Nanobody variants against a DUF1330 domain-containing protein

The target is a DUF1330 domain-containing protein: MPAAYALAHLHGRSPHPDVIEYLERIQATLDPFHGRFLIHGDTLEVVEGEWPGSVVLIEFPGGMADAREWYASPAYQDILALRTDHTDGDVILADGVGPGYDPLERAEKLRSADPTGYAR

The starting nanobody, numbered sequentially along its chain: QWQLVESGGGLVQAGGSLRLSCTASGFTVSINTQAWYRQTAGNEREWVAFILPSGRRHYAKSVKGRFTISRDNAKNTVYLQMNSLKPEDTAVYYCATLVMRPRRGNDRHWGQGTPVTVSS

In silico complex, binder last:
Amino acid sequence: MPAAYALAHLHGRSPHPDVIEYLERIQATLDPFHGRFLIHGDTLEVVEGEWPGSVVLIEFPGGMADAREWYASPAYQDILALRTDHTDGDVILADGVGPGYDPLERAEKLRSADPTGYAR
Amino acid sequence: QWQLVESGGGLVQAGGSLRLSCTASGFTVSINTQAWYRQTAGNEREWVAFILPSGRRHYAKSVKGRFTISRDNAKNTVYLQMNSLKPEDTAVYYCATLVMRPRRGNDRHWGQGTPVTVSS
């Protein structure tokens, strides 16, 4: 089962004491679901387009079931407003790819769906 | 209308046991996260145990090994078995349901609460 990820694009106002409390409590909400931070900060380099703000990436080695159950858990939901009341942004949960994933597999699927070889 | 009705609270000596029950009407407990919270005077409600739709169970550090959450889907009821009770377990205990909403956090629905007093 591939890992899953919580990816957040966060912007807007901070700091607020609530945001500090959120940061102090969030790892404890992740631990039952084996969530771990991979990226957490404002340090990034924009190489194409625009990305105002920061990025958070959290990995769930147990897959999408763990990510969904974490987000839905009382442990996380009890602290959620501490962030959302003071921070704008978007959060998604996404499946990772399995070991041995090859981008050519995606190219083949696109060619099969459109025999002209042009993807939409 | 969604309703949760708790029962089973009361006065018990330290070291004793109680079983709390929470019967739901208007929704199905097995497809939502069910939680037990407790509240002491002057403090916020805190979760002590929850059971996810998957059946996975989680406990606060202070009660792990002493409390057991369970559900009976046929009776649409959630239980909290509390063993080895301590005076610090004295609180009003609340049953809660967290209902998943797309694009938003869960809605929380509360029961009326059932008082538990643990005497030394």

All structures and outcomes here are computed predictions that no measurement has verified.

The first candidate is T33E, in CDR1. Predicted call: greatly reduces binding. The binder's T33 rests against target P74, and with glutamate there the complex can no longer be modelled with confidence. A longer, charged side chain probably fits poorly against the nonpolar proline ring. The starting sequence remains the working design.

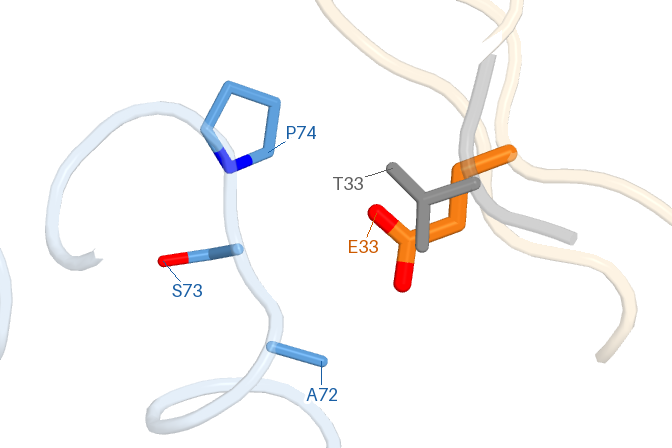
T33E beside target A72, S73 and P74, with the old side chain in gray, the new one in orange and target residues in blue. Dashes in these pictures mark polar contacts in a single prediction; the text goes by what most predictions agree on, which may be fewer bonds.

Grafting R56N onto CDR2 leaves the predicted grip on the target about the same. The arginine forms salt bridges with target D66 and E69, whereas asparagine makes a hydrogen bond to E69. A neutral polar partner seems to be enough for this acidic stretch of helix. With nothing gained, R56 stays.

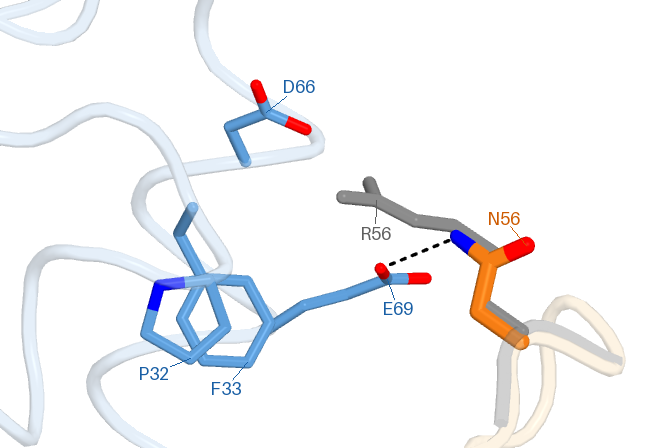
R56N with target P32, F33, D66 and E69.

If the binder is given G105P, in CDR3, it is expected to bind the target better. Glycine only grazes target Y71, Q77 and L80, while proline settles against L80. Elsewhere, the binder's framework residue Y37 loses its contact with target P74. The gain may come from placing a nonpolar side chain against the leucine, and proline may also stiffen the loop. G105P enters the working design.

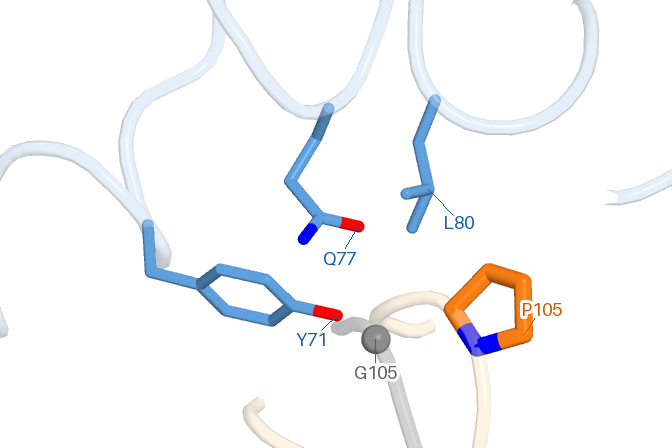
G105P with target Y71, Q77 and L80.

Next comes R108G, also in CDR3. Predicted call: sharply reduces binding. In the working design, R108 lies against target D78, forms a salt bridge with it and hydrogen-bonds to the backbone of target Q77. Glycine has no side chain to do any of this, and the candidate finds no reliable placement on the target, which suggests that a polar anchor has been removed. R108 is kept.

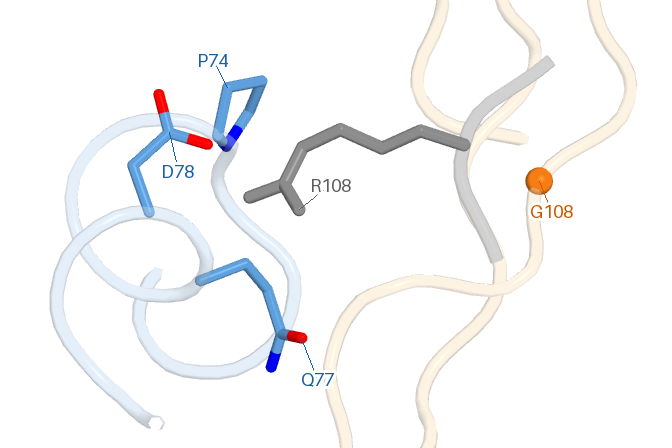
R108G with target P74, Q77 and D78.

Putting L98K into the working design greatly loosens its modelled grip. This CDR3 leucine sits against target P74 and Q77, and the lysine version yields no trustworthy bound structure. A likely reason is the cost of burying a charge where a branched hydrocarbon covers the target's proline. The mutation is dropped.

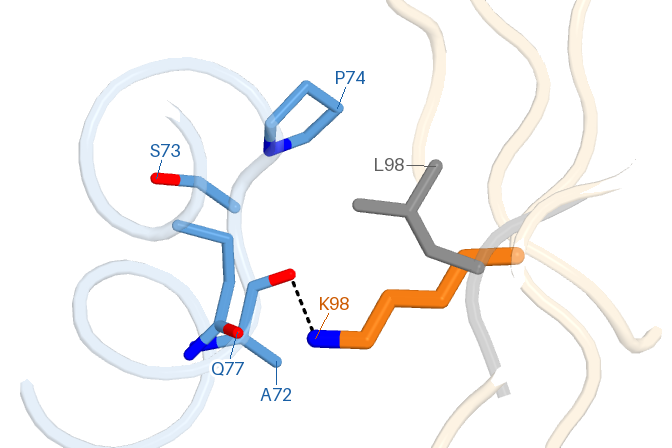
L98K with target A72, S73, P74 and Q77.

Given R108P, the binder is expected to bind much worse. Proline makes no lasting contact with the target, so the salt bridge to D78 and the hydrogen bond to the Q77 backbone disappear. Like glycine, it offers the target's aspartate no polar partner, which may explain why a rigid residue and a flexible one fare alike. The working design is unchanged.

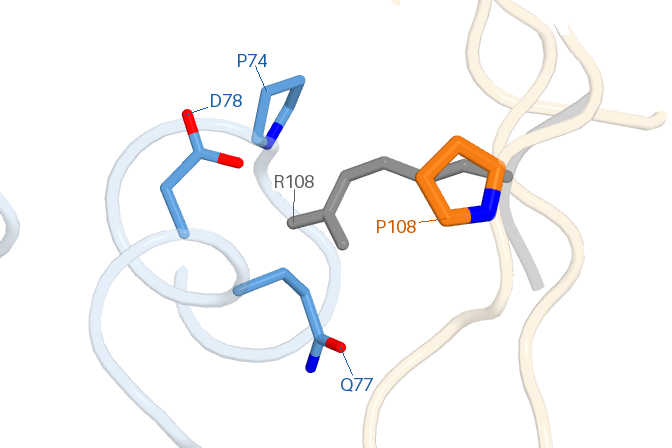
R108P with target P74, Q77 and D78.

Today's candidate is L52K, in CDR2. Predicted call: greatly reduces binding. The binder's L52 nestles against target F33 and E69, and with lysine the model cannot settle on a bound arrangement. Lysine could in principle pair with the glutamate, but the leucine's nonpolar fit against F33 appears to matter more. L52 stays.

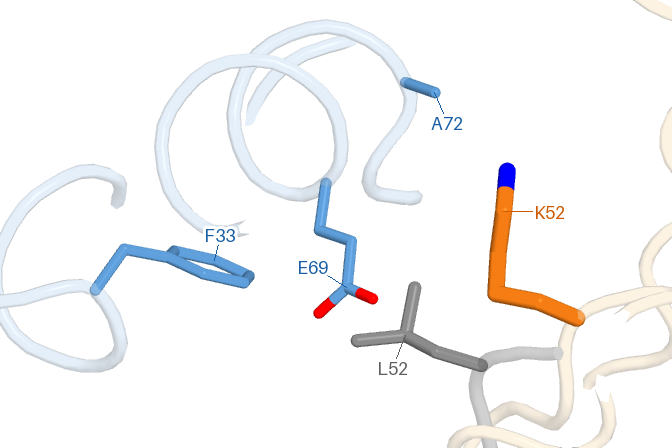
L52K with target F33, E69 and A72.

Grafting R56Y onto the working design severely weakens its predicted hold. Arginine pairs with target D66 and E69, while the tyrosine candidate has no dependable binding mode. Since asparagine is tolerated, the loss of charge alone is an unlikely cause, and the bulky, rigid ring probably fits badly beside these acidic residues. The mutation is set aside.

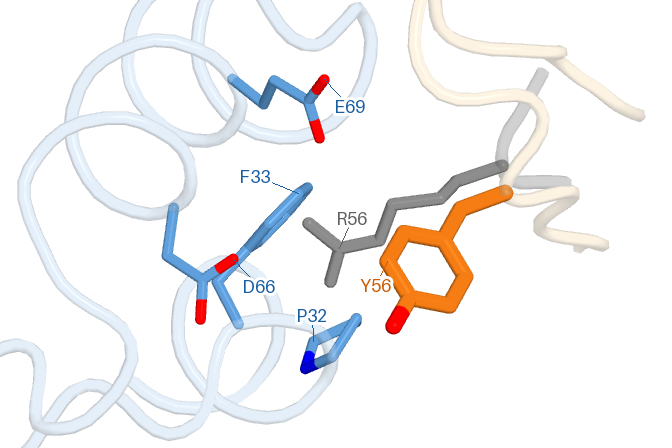
R56Y with target P32, F33, D66 and E69.

If the binder is given L52Y, the prediction is that it binds far worse. The leucine's packing against target F33 and E69 gives way to a complex too uncertain to read contacts from. An aromatic ring might seem a natural neighbor for F33, but tyrosine may simply be too large for this space. The working design keeps L52.

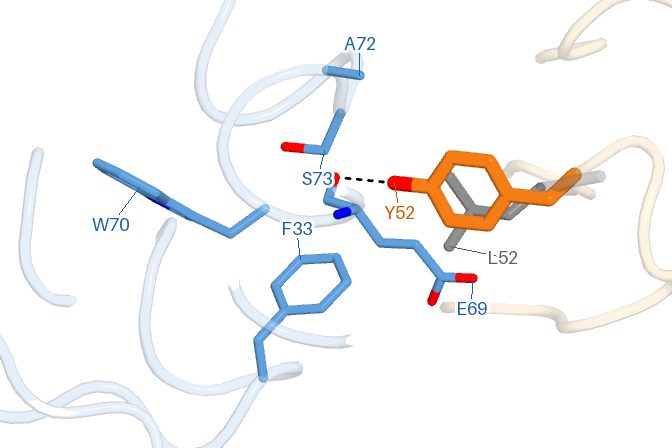
L52Y with target F33, E69, W70, A72 and S73.

The next mutation is N106A, in CDR3. Predicted call: enhances binding. Alanine gives up the asparagine's hydrogen bond to the backbone of target A72, but it still leans on target Q77 and hydrogen-bonds to it through its own backbone. Elsewhere, binder Y37 regains contact with target P74, and binder R108 loses its bond to the Q77 backbone. These contacts do not clearly explain the gain, though a small side chain may be easier to bury here than a polar amide. N106A is carried forward with G105P.

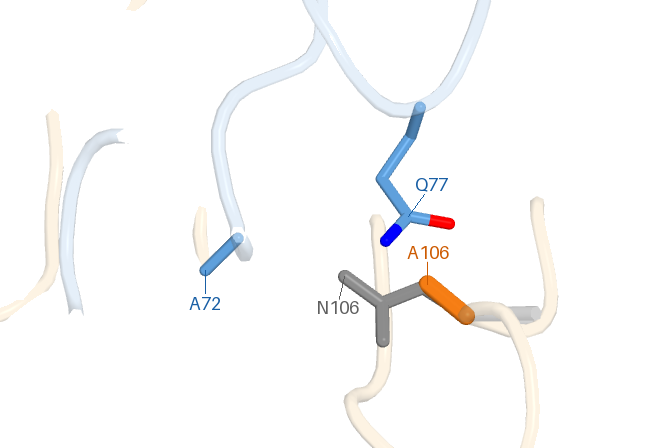
N106A with target A72 and Q77.

Introducing F50H into CDR2 greatly loosens the computed grip. The phenylalanine spans target F33, S73, P74 and A75, whereas histidine reaches only P74, and binder Y37 slips away from that proline as well. The smaller, more polar ring seems unable to fill the space between the target's F33 loop and the helix that begins at P74. F50 is retained.

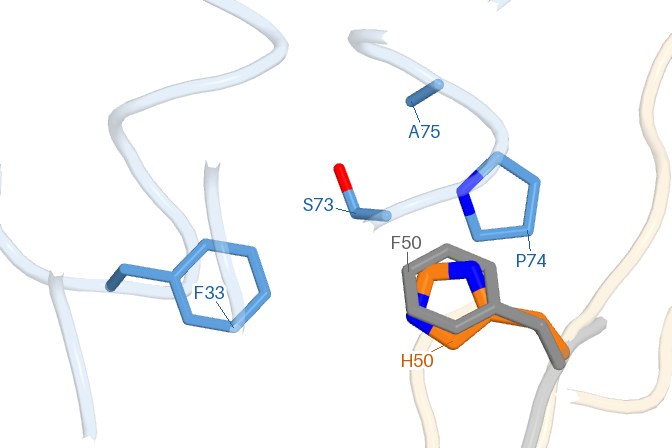
F50H with target F33, S73, P74 and A75.

With P105M, the binder is expected to bind about as well as the working design does. Methionine keeps the contact with target L80 and extends to A81, while binder Y37 loses touch with target P74. That a flexible residue matches proline suggests that nonpolar contact with L80 counts for more than loop stiffness. P105 stays in place.

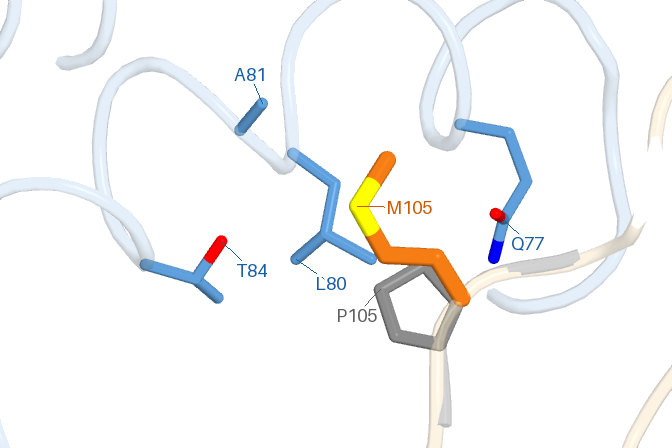
P105M with target Q77, L80, A81 and T84.

Back in CDR2, the candidate is L52R. Predicted call: strongly reduces binding. Arginine lies along target E69 without forming a salt bridge, and the leucine's contact with target F33 is gone. Binder R56 now packs against E69 too, but binder H58 comes away from target P32. The binder seems to be losing its purchase on the P32 and F33 loop, with little in return from the added charge. The mutation is not kept.

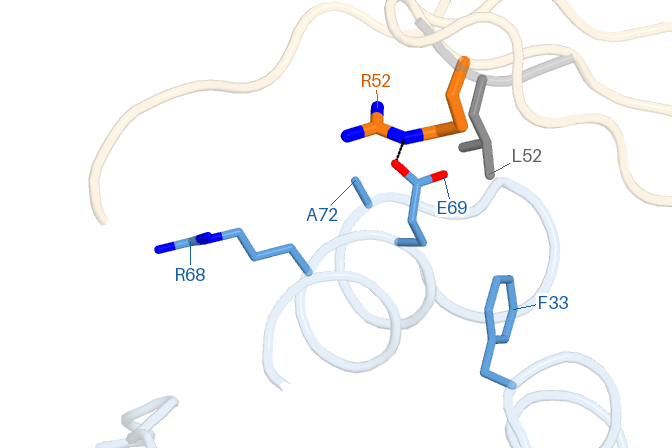
L52R with target F33, R68, E69 and A72.

Grafting L52I onto the working design loosens its predicted grip. Isoleucine still touches target E69 but no longer meets F33. It has the same size and nonpolar character as leucine, so the loss points to shape, since it branches closer to the backbone. The penalty is milder than with lysine, tyrosine or arginine, but leucine remains the choice.

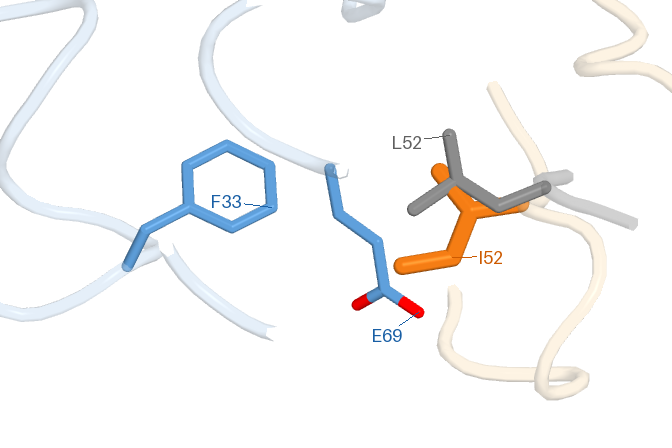
L52I with target F33 and E69.

If the binder is given R56I, it is predicted to bind worse. The salt bridges to target D66 and E69 are replaced by a glancing contact with E69, and the binder's framework W47 loses contact with target P74. Unlike arginine or asparagine, isoleucine has no side-chain hydrogen bond to offer the acidic patch, which probably accounts for the decline. R56 stays.

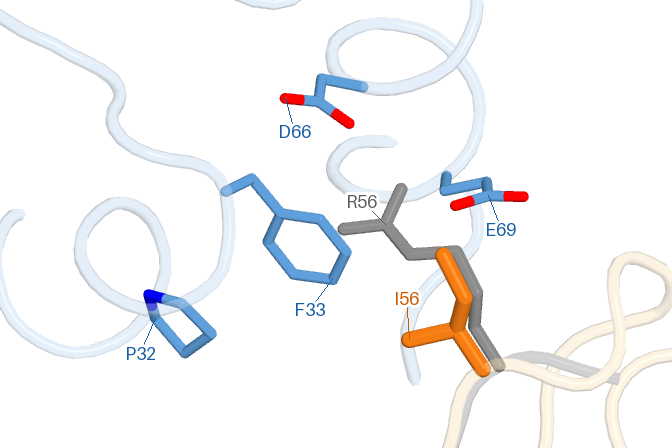
R56I with target P32, F33, D66 and E69.

Next is R108H, in CDR3. Predicted call: does little or nothing to binding. Histidine replaces the salt bridge to target D78 with a hydrogen bond, while binder A35 and Y37 lose their contacts with target P74. Set beside glycine and proline, this suggests that the position needs a polar partner for D78, though not necessarily a full positive charge. The working design retains R108.

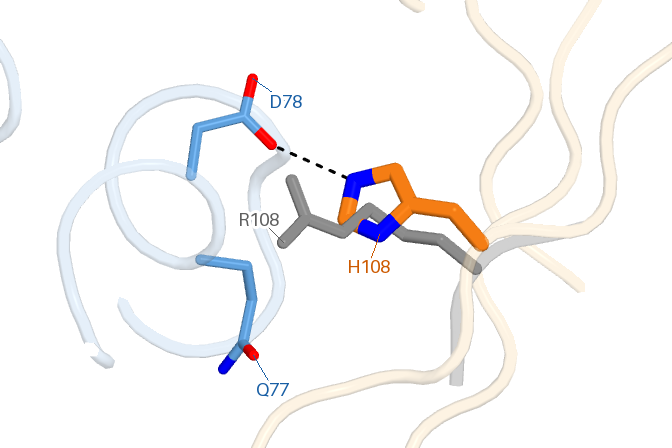
R108H with target Q77 and D78.

Putting F50L into the working design greatly weakens its modelled hold. Phenylalanine covers target F33, S73, P74 and A75, and with leucine no convincing complex emerges. Histidine keeps a ring and leucine keeps the nonpolar character, yet neither substitutes, so the site appears to need a side chain that is at once broad, flat and hydrophobic. F50 stays.

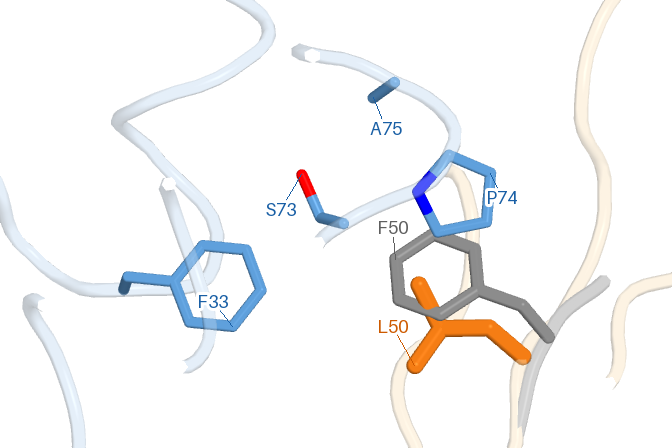
F50L with target F33, S73, P74 and A75.

Given H58V, in CDR2, the binder is expected to bind the target better. Histidine touches target P32 and F33, while valine rests on P32 alone. Across the interface, binder R108 recovers its hydrogen bond to the backbone of target Q77 and also packs against that residue. A compact nonpolar side chain may suit the proline and let the binder seat more snugly, though the local contacts alone do not explain the gain. H58V joins the working design.

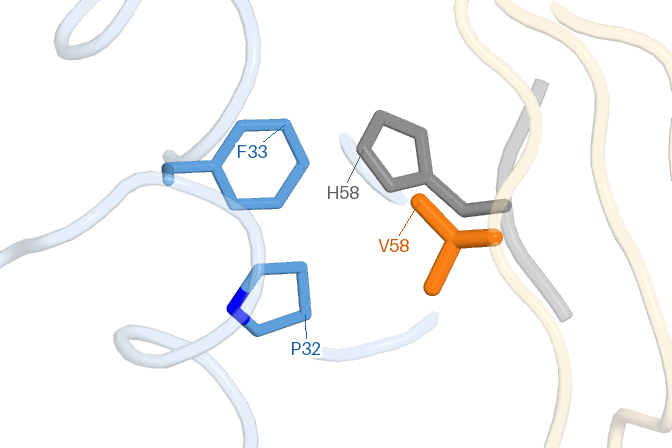
H58V with target P32 and F33.

The best design of the series carries G105P, N106A and H58V. Its predicted binding ranks far above that of the start, and its interface is modelled with confidence.

Its sequence: QWQLVESGGGLVQAGGSLRLSCTASGFTVSINTQAWYRQTAGNEREWVAFILPSGRRVYAKSVKGRFTISRDNAKNTVYLQMNSLKPEDTAVYYCATLVMRPRRPADRHWGQGTPVTVSS

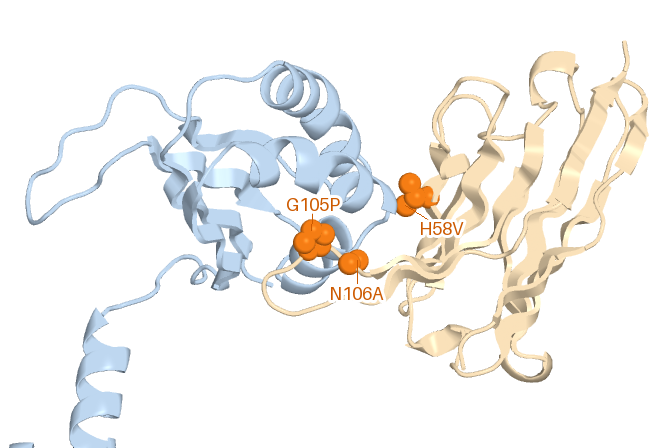
The whole final complex, with the target in pale blue, the binder in pale orange and the side chains changed by H58V, G105P and N106A as orange spheres.

The predictions favor a binder that covers the target's P74 and nearby F33 with closely fitting nonpolar side chains. On the binder, that means a broad hydrophobic ring at F50, the particular shape of leucine at L52, and an uncharged residue such as L98 against target P74 and Q77. The small T33 also meets P74. Binder W47 lies on target A75, and binder M100 on target Y71, A72 and Q77, though neither is varied here.

At the acidic sites on either side, the predictions favor hydrogen-bond donors. Binder position 56 faces target D66 and E69 and accepts arginine or asparagine, while position 108 faces target D78 and accepts arginine or histidine. The binder's S54 and Y37, both untested, add hydrogen bonds to E69 and D78 respectively. Around these, nonpolar residues are preferred: valine at binder position 58 against target P32, proline or methionine at 105 against L80, and alanine at 106, whose backbone bonds to Q77.

The changes to avoid, by the same predictions, are glutamate at binder position 33, a positive charge at 52 or 98, a bulkier or differently branched residue at 52, a smaller one at 50, tyrosine or isoleucine at 56, and a residue at 108 that cannot bond to the target's D78.